# Nanobody mutations against a Bacteroidales tetratricopeptide repeat protein

The target is a tetratricopeptide repeat protein from Bacteroidales.

Target sequence: METIRQLINDNKTDEALRLLNEYIKKNASDDEAFYLRGNVYRKMGDIRQALNNYLTAMELNPDSPAQTAYNAQIKILDFYNKDMFNH

Starting nanobody, with each chain numbered sequentially: QVQLQESGGGLVQAGGSLRLSCAASEHSSSLARVGWFRQAPGKEREFVAAIILLVDRTYYADSVKGRFTISRDNAKRTQYLQMSSLKPEDTAVYYCAAAGDVSRYTRPENYDYWGQGTQVTVSS

Backbone model:
Amino acid sequence: METIRQLINDNKTDEALRLLNEYIKKNASDDEAFYLRGNVYRKMGDIRQALNNYLTAMELNPDSPAQTAYNAQIKILDFYNKDMFNH
Amino acid sequence: QVQLQESGGGLVQAGGSLRLSCAASEHSSSLARVGWFRQAPGKEREFVAAIILLVDRTYYADSVKGRFTISRDNAKRTQYLQMSSLKPEDTAVYYCAAAGDVSRYTRPENYDYWGQGTQVTVSS
């Protein structure tokens, strides 16, 4: 997991995703792995996959930081929608 | 101000089906989830189902899994609860509820907007 966190921080999203997919195949109940895969998809711009991974993390662990990450994406989407009218 | 309106309740025989509707006002673009709750006389409101609107992910109480289906129609800002294989124990006032975030979706206190309720009565 620490190696995967470093890859994400270094913006090496393709490699991080491959390692997370392998890890999850063997560790399907690890909520942190889904949270990290959500972060990878978010950095890649795949918001639907990011949100789905965050939801899986929250189902496995209600205290996952994925709840905060999901709700931050909602606020970003709401902000751009409301700000399109130039106040 | 989000306004929610339920419809589709009524009297049905055991084994029957009903579809409830929950329409949201045009001002509801910031909603993140819709939930359905029910309340029988003398009991607390209990969770029935929820849908996460951005991804269409659905959740159900164990007591209704396999019998109830939640869905939505984006064009009409309407969510549906399809109820099948109804039992007398399903008799309750059904409420739709909505919230602007994803949190513990089974808790009534985590919903900001509520409809007035629609009665479902299942006779034996």

Every structure and binding outcome here comes from a computed prediction, and none has been measured.

## Leu54Ala/Arg57Ser

The predicted effect of Leu54Ala/Arg57Ser, in the binder's CDR2, is strongly negative. In the starting design, Leu54 rests against target Leu51 and Leu77. Arg57 lies along target Leu55, hydrogen-bonds to the target's Asn52 backbone and Thr56, and forms a salt bridge with target Glu59. The variant cannot be placed reliably, plausibly because its short side chains fail to reach these partners.

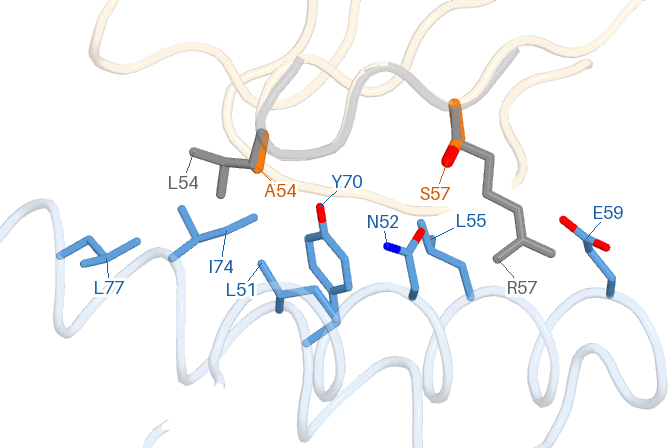
Leu54Ala/Arg57Ser laid onto the earlier pose, with old side chains gray, new ones orange and target residues, including Leu51, Leu55 and Glu59, blue. The close-ups each come from a single predicted structure, whose polar contacts are dashed; a bond that most other predictions lack is treated as absent in the text.

## Arg57Thr/Tyr59Leu

With Arg57Thr/Tyr59Leu, the modelled interaction gets much weaker. Binder Tyr59, also in CDR2, lies against target Glu59 and hydrogen-bonds to it. No dependable pose emerges, but removing the arginine's charge and the tyrosine's hydroxyl probably leaves that carboxylate without partners.

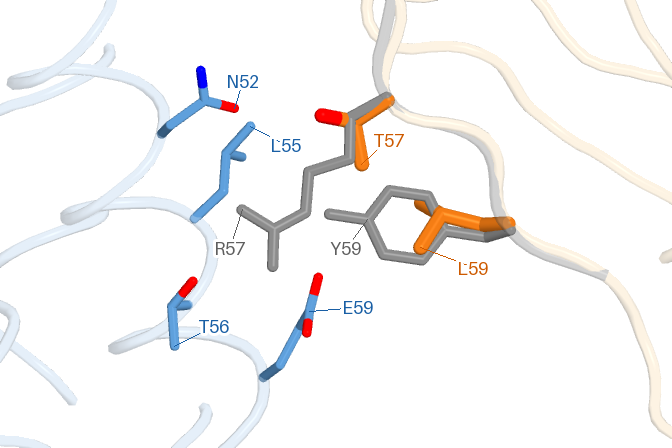
Arg57Thr/Tyr59Leu laid onto the earlier pose beside target Asn52, Leu55, Thr56 and Glu59.

## Ala32His

Ala32His, in CDR1, is predicted to be beneficial, and the variant becomes the incumbent. Alanine only grazes target Ile74, whereas histidine sits against target Ile74 and Asp78 and hydrogen-bonds to the latter. A ring with a hydrogen-bond donor seems well suited to this partly hydrophobic, partly acidic patch.

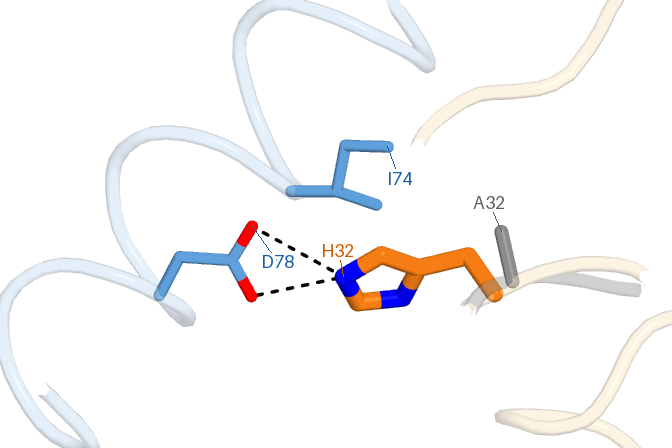
Ala32His with target Ile74 and Asp78.

## Ile52Leu/Ser103Leu

The Ile52Leu/Ser103Leu variant is predicted to bind far more weakly than the incumbent. Before the change, CDR2 Ile52 meets target Leu55 and CDR3 Ser103 skims target Gln67. The new pose is uncertain, and either altered branching at 52 or added bulk at 103 could be responsible.

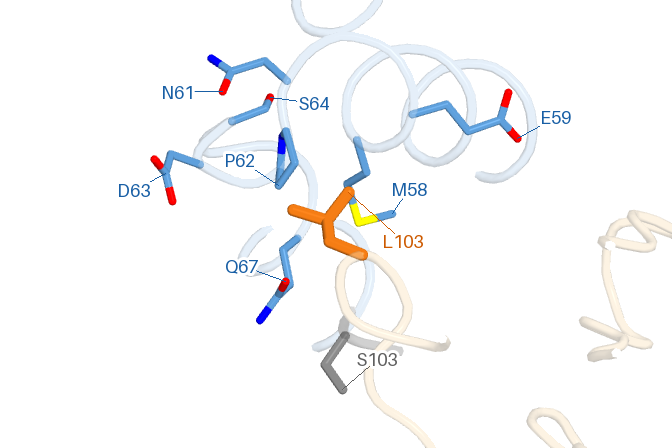
Ser103Leu laid onto the earlier pose near target Met58, Pro62 and Gln67.

## His32Ala/Leu54Val

His32Ala/Leu54Val is predicted to be highly deleterious. It removes the histidine that bonds to target Asp78 and shortens binder Leu54, which in the incumbent contacts target Leu51 and bonds through its backbone to target Arg48. The variant has no reliable placement. Since the starting design holds a pose with Ala32, valine probably contributes to the loss.

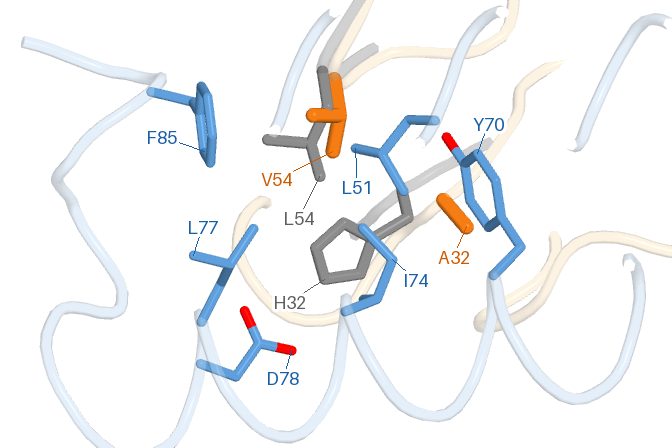
His32Ala/Leu54Val with target Leu51, Ile74, Leu77 and Asp78.

## Ser30Ile/Tyr59His

Ser30Ile/Tyr59His has a negative predicted effect. In CDR1, Ile30 makes fuller contact with target Asp78 than serine does, while binder His59 still touches and hydrogen-bonds to target Glu59. The contacts alone do not explain the decline.

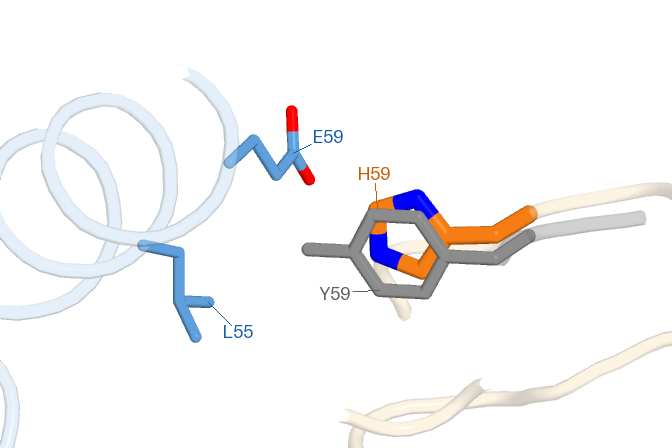
Tyr59His with target Leu55 and Glu59.

## His32Asn/Asp101Glu

The modelled interaction gets weaker with His32Asn/Asp101Glu. Binder Asn32 loses the bond to target Asp78 and only brushes target Tyr70 and Ile74. In CDR3, Glu101 settles against target Asn71, which aspartate scarcely reaches. Losing the histidine's contacts appears the likelier cause.

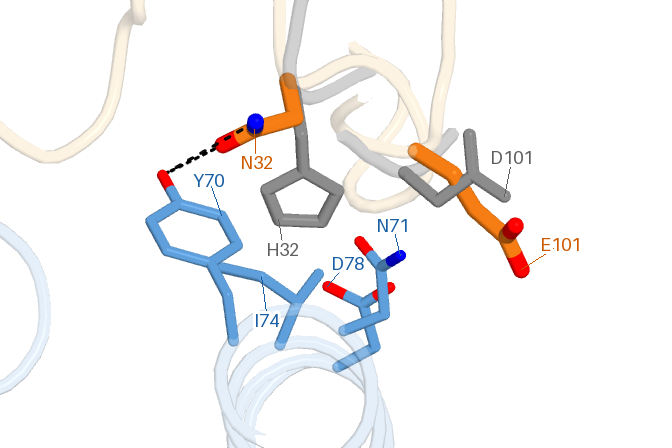
His32Asn/Asp101Glu with target Tyr70, Asn71, Ile74 and Asp78.

## His32Lys/Gly100Ile

His32Lys/Gly100Ile is predicted to be deleterious. Binder Lys32 keeps contact with target Ile74 and forms a salt bridge with target Asp78. In CDR3, Ile100 finds no lasting partner, where glycine grazes target Ile74. Binder Val102 also loses its backbone hydrogen bond to target Asn71, and binder Arg104 leaves target Pro62. Bulk at 100 may shift CDR3, though this step does not separate the mutations.

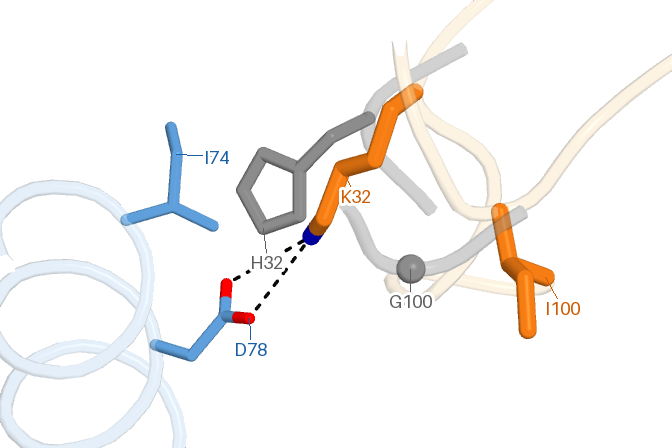
His32Lys/Gly100Ile with target Ile74 and Asp78.

## Leu54Arg

For Leu54Arg alone, the predicted effect is negative. Arginine keeps the backbone bond to target Arg48 but trades contact with target Leu51 for target Leu77. This leucine-lined surface probably suits a nonpolar side chain better than a long, charged one.

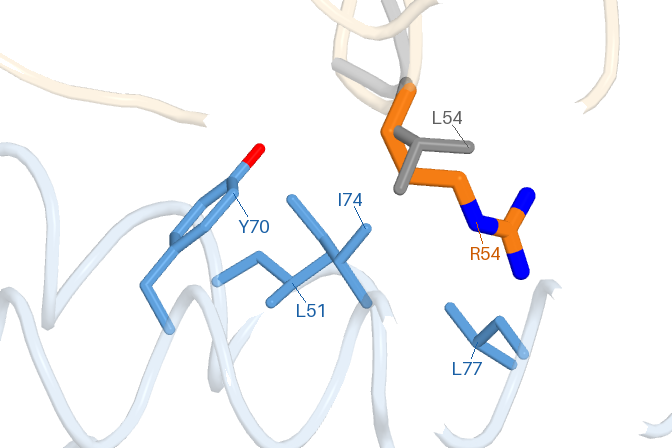
Leu54Arg with target Leu51, Tyr70, Ile74 and Leu77.

## Val102Ala

With Val102Ala in CDR3, the nanobody is predicted to bind more weakly. Valine nestles against target Met58 and Tyr70. Alanine keeps the Tyr70 contact and the backbone bond to target Asn71, adding another to target Gln67, but loses Met58. Binder His32 also stops resting against target Asp78. The extra hydrogen bond apparently cannot make up for the looser fit.

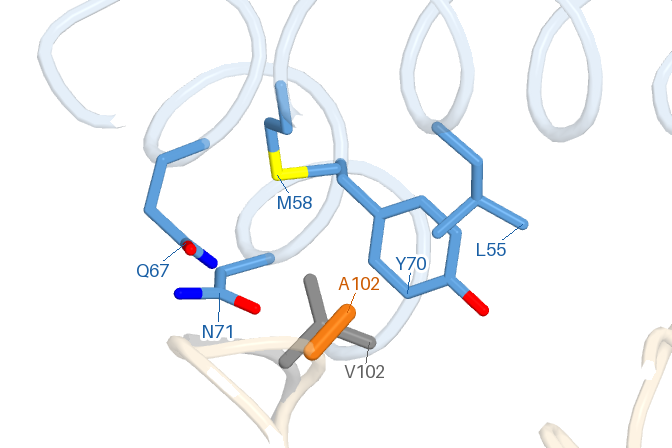
Val102Ala with target Met58, Gln67, Tyr70 and Asn71.

## Leu54Ile/Gly100His

Leu54Ile/Gly100His makes the modelled interaction weaker. Binder Ile54 touches target Leu51 and Ile74 but lacks the backbone bond to target Arg48. His100 finds no stable contact, and binder His32 no longer lies snugly against target Asp78. Branching near the backbone at 54 or losing glycine's flexibility at 100 could each disturb the loops.

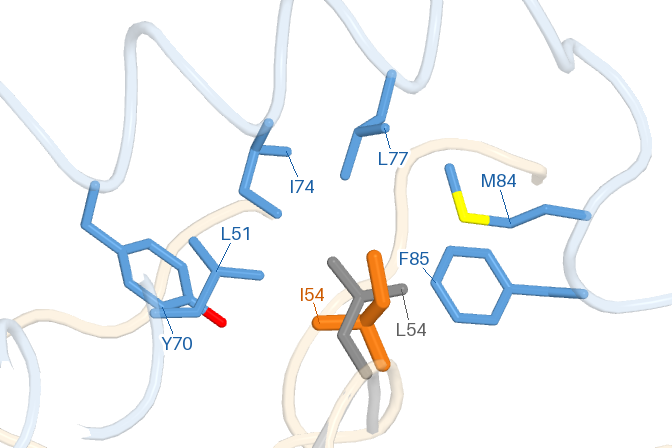
Leu54Ile with target Leu51, Ile74 and Leu77.

## Asp101Tyr/Val102Ser

The predicted effect of Asp101Tyr/Val102Ser is negative. Binder Tyr101 gains contact with target Asn71 and Lys75, as does binder Val55 with target Arg48. However, Ser102 only skims target Tyr70 and Asn71, losing the backbone bond and target Met58, while binder Arg104 parts from target Pro62. As with alanine, this suggests that valine's hydrophobic bulk helps seat CDR3.

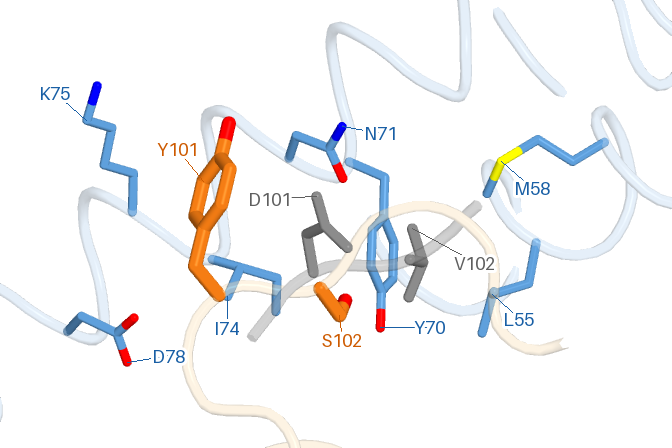
Asp101Tyr/Val102Ser with target Met58, Tyr70, Asn71 and Lys75.

## Asp101Glu/Thr106Asn

The Asp101Glu/Thr106Asn variant is predicted to bind more tightly, so both CDR3 mutations join His32 in the incumbent. The longer Glu101 lies against target Asn71, while neither residue at 106 makes lasting target contact. Glutamate's reach is a plausible cause, although an indirect effect of Asn106 remains possible.

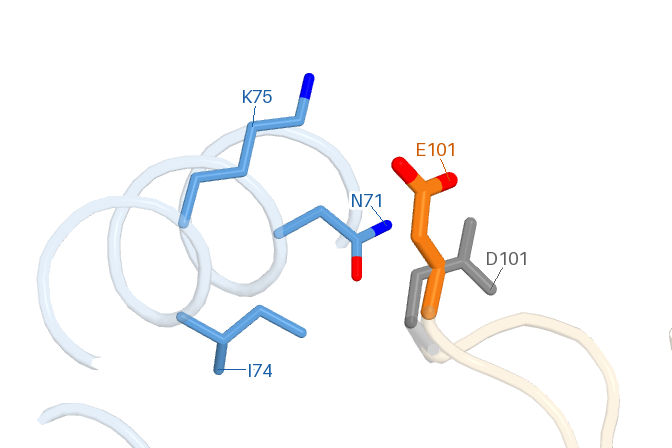
Asp101Glu with target Asn71, Ile74 and Lys75.

## Ile52Leu/Tyr59Leu

Ile52Leu/Tyr59Leu is predicted to be strongly deleterious. It reshapes the side chain facing target Leu55 and removes the hydroxyl facing target Glu59, and the pose becomes uncertain. Both mutations appear in earlier large losses, but neither is tested alone.

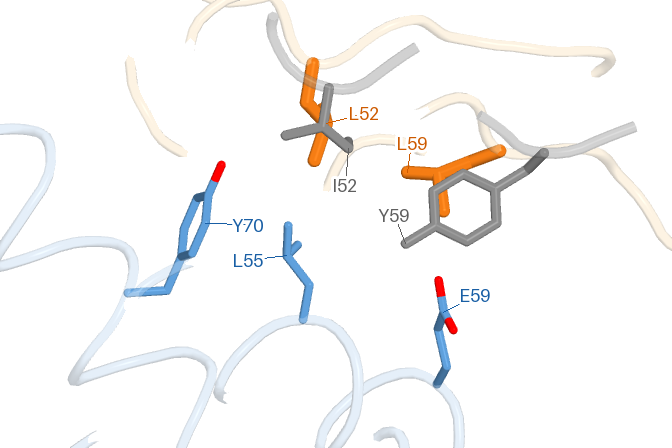
Ile52Leu/Tyr59Leu with target Leu55, Glu59 and Tyr70.

## Ser29Leu/Tyr59Gln

After Ser29Leu/Tyr59Gln, the modelled interaction gets far weaker, with no trustworthy pose. CDR1 Ser29 has only glancing contact with target Asp78, so suspicion falls mainly on position 59. Glutamine can donate hydrogen bonds but lacks the ring that tyrosine lays against target Glu59.

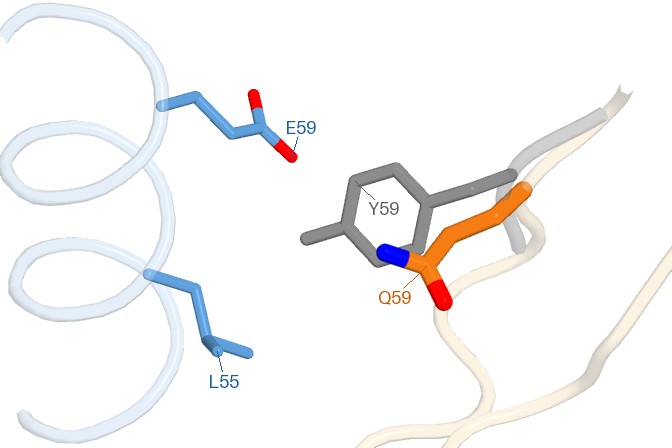
Tyr59Gln with target Leu55 and Glu59.

## Ser29Asp/Arg57Thr

Ser29Asp/Arg57Thr has a large negative predicted effect. Binder Thr57 still touches target Leu55 but loses arginine's polar links to target Asn52, Thr56 and Glu59, probably the main cost. Binder Asp29 loses serine's faint contact with target Asp78, perhaps through charge repulsion.

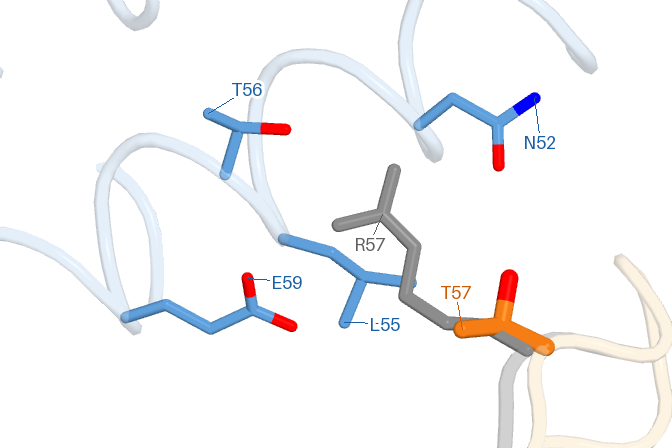
Arg57Thr with target Asn52, Leu55, Thr56 and Glu59.

## Arg33Met/Ser103Gly

For Arg33Met/Ser103Gly, the predicted effect is positive, and both mutations are kept. Position 33 in CDR1 has no stable target contact before or after. Binder Gly103, like serine, only brushes target Met58 and Gln67, and binder Val102 loses its contact with Met58. These contacts leave the gain unexplained.

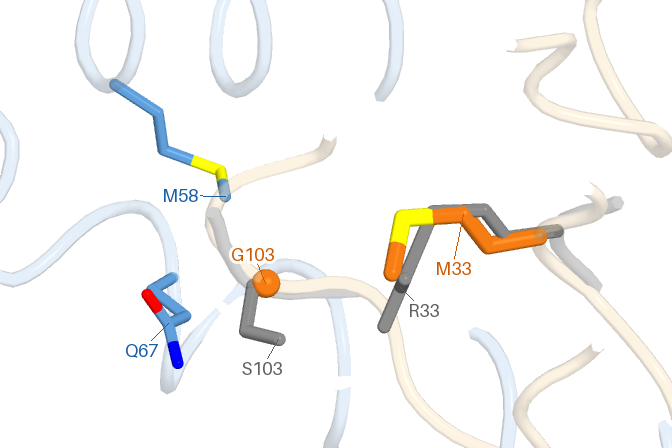
Arg33Met/Ser103Gly with target Met58 and Gln67.

## Ala32His/Arg33Met/Asp101Glu/Ser103Gly/Thr106Asn

The best design carries these five mutations and is predicted to bind much more tightly than the starting nanobody, with a confidently modelled interface.

Final sequence: QVQLQESGGGLVQAGGSLRLSCAASEHSSSLHMVGWFRQAPGKEREFVAAIILLVDRTYYADSVKGRFTISRDNAKRTQYLQMSSLKPEDTAVYYCAAAGEVGRYNRPENYDYWGQGTQVTVSS

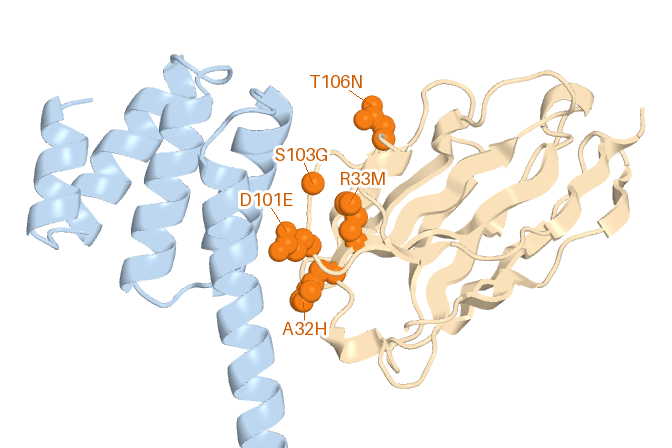
The final complex, with the target pale blue, the binder pale orange and side chains that differ from the start as orange spheres.

In CDR2, the predictions favor hydrophobic Ile52, Leu54 and Val55 over target Leu51 and Leu55. Beside them, they favor a long, positive Arg57 reaching target Asn52, Thr56 and Glu59, and an aromatic hydrogen-bond donor, Tyr59, against that same glutamate.

In CDR1, they favor His32 spanning target Ile74 and Asp78. In CDR3, they favor Glu101 against target Asn71 and hydrophobic Val102 against target Tyr70, its backbone bonded to Asn71, while Arg104 meets target Pro62. Binder Met33, Gly103 and Asn106 accompany gains, but their individual roles are unresolved.

The predictions argue against arginine at binder position 54 and a smaller side chain at 102. On the less direct evidence of paired mutations, they also discourage shortening Arg57, replacing Ile52 or Tyr59, shrinking or reshaping Leu54, and adding bulk at 100 or 103. A new contact tends not to help the modelled interaction when established ones are lost alongside it.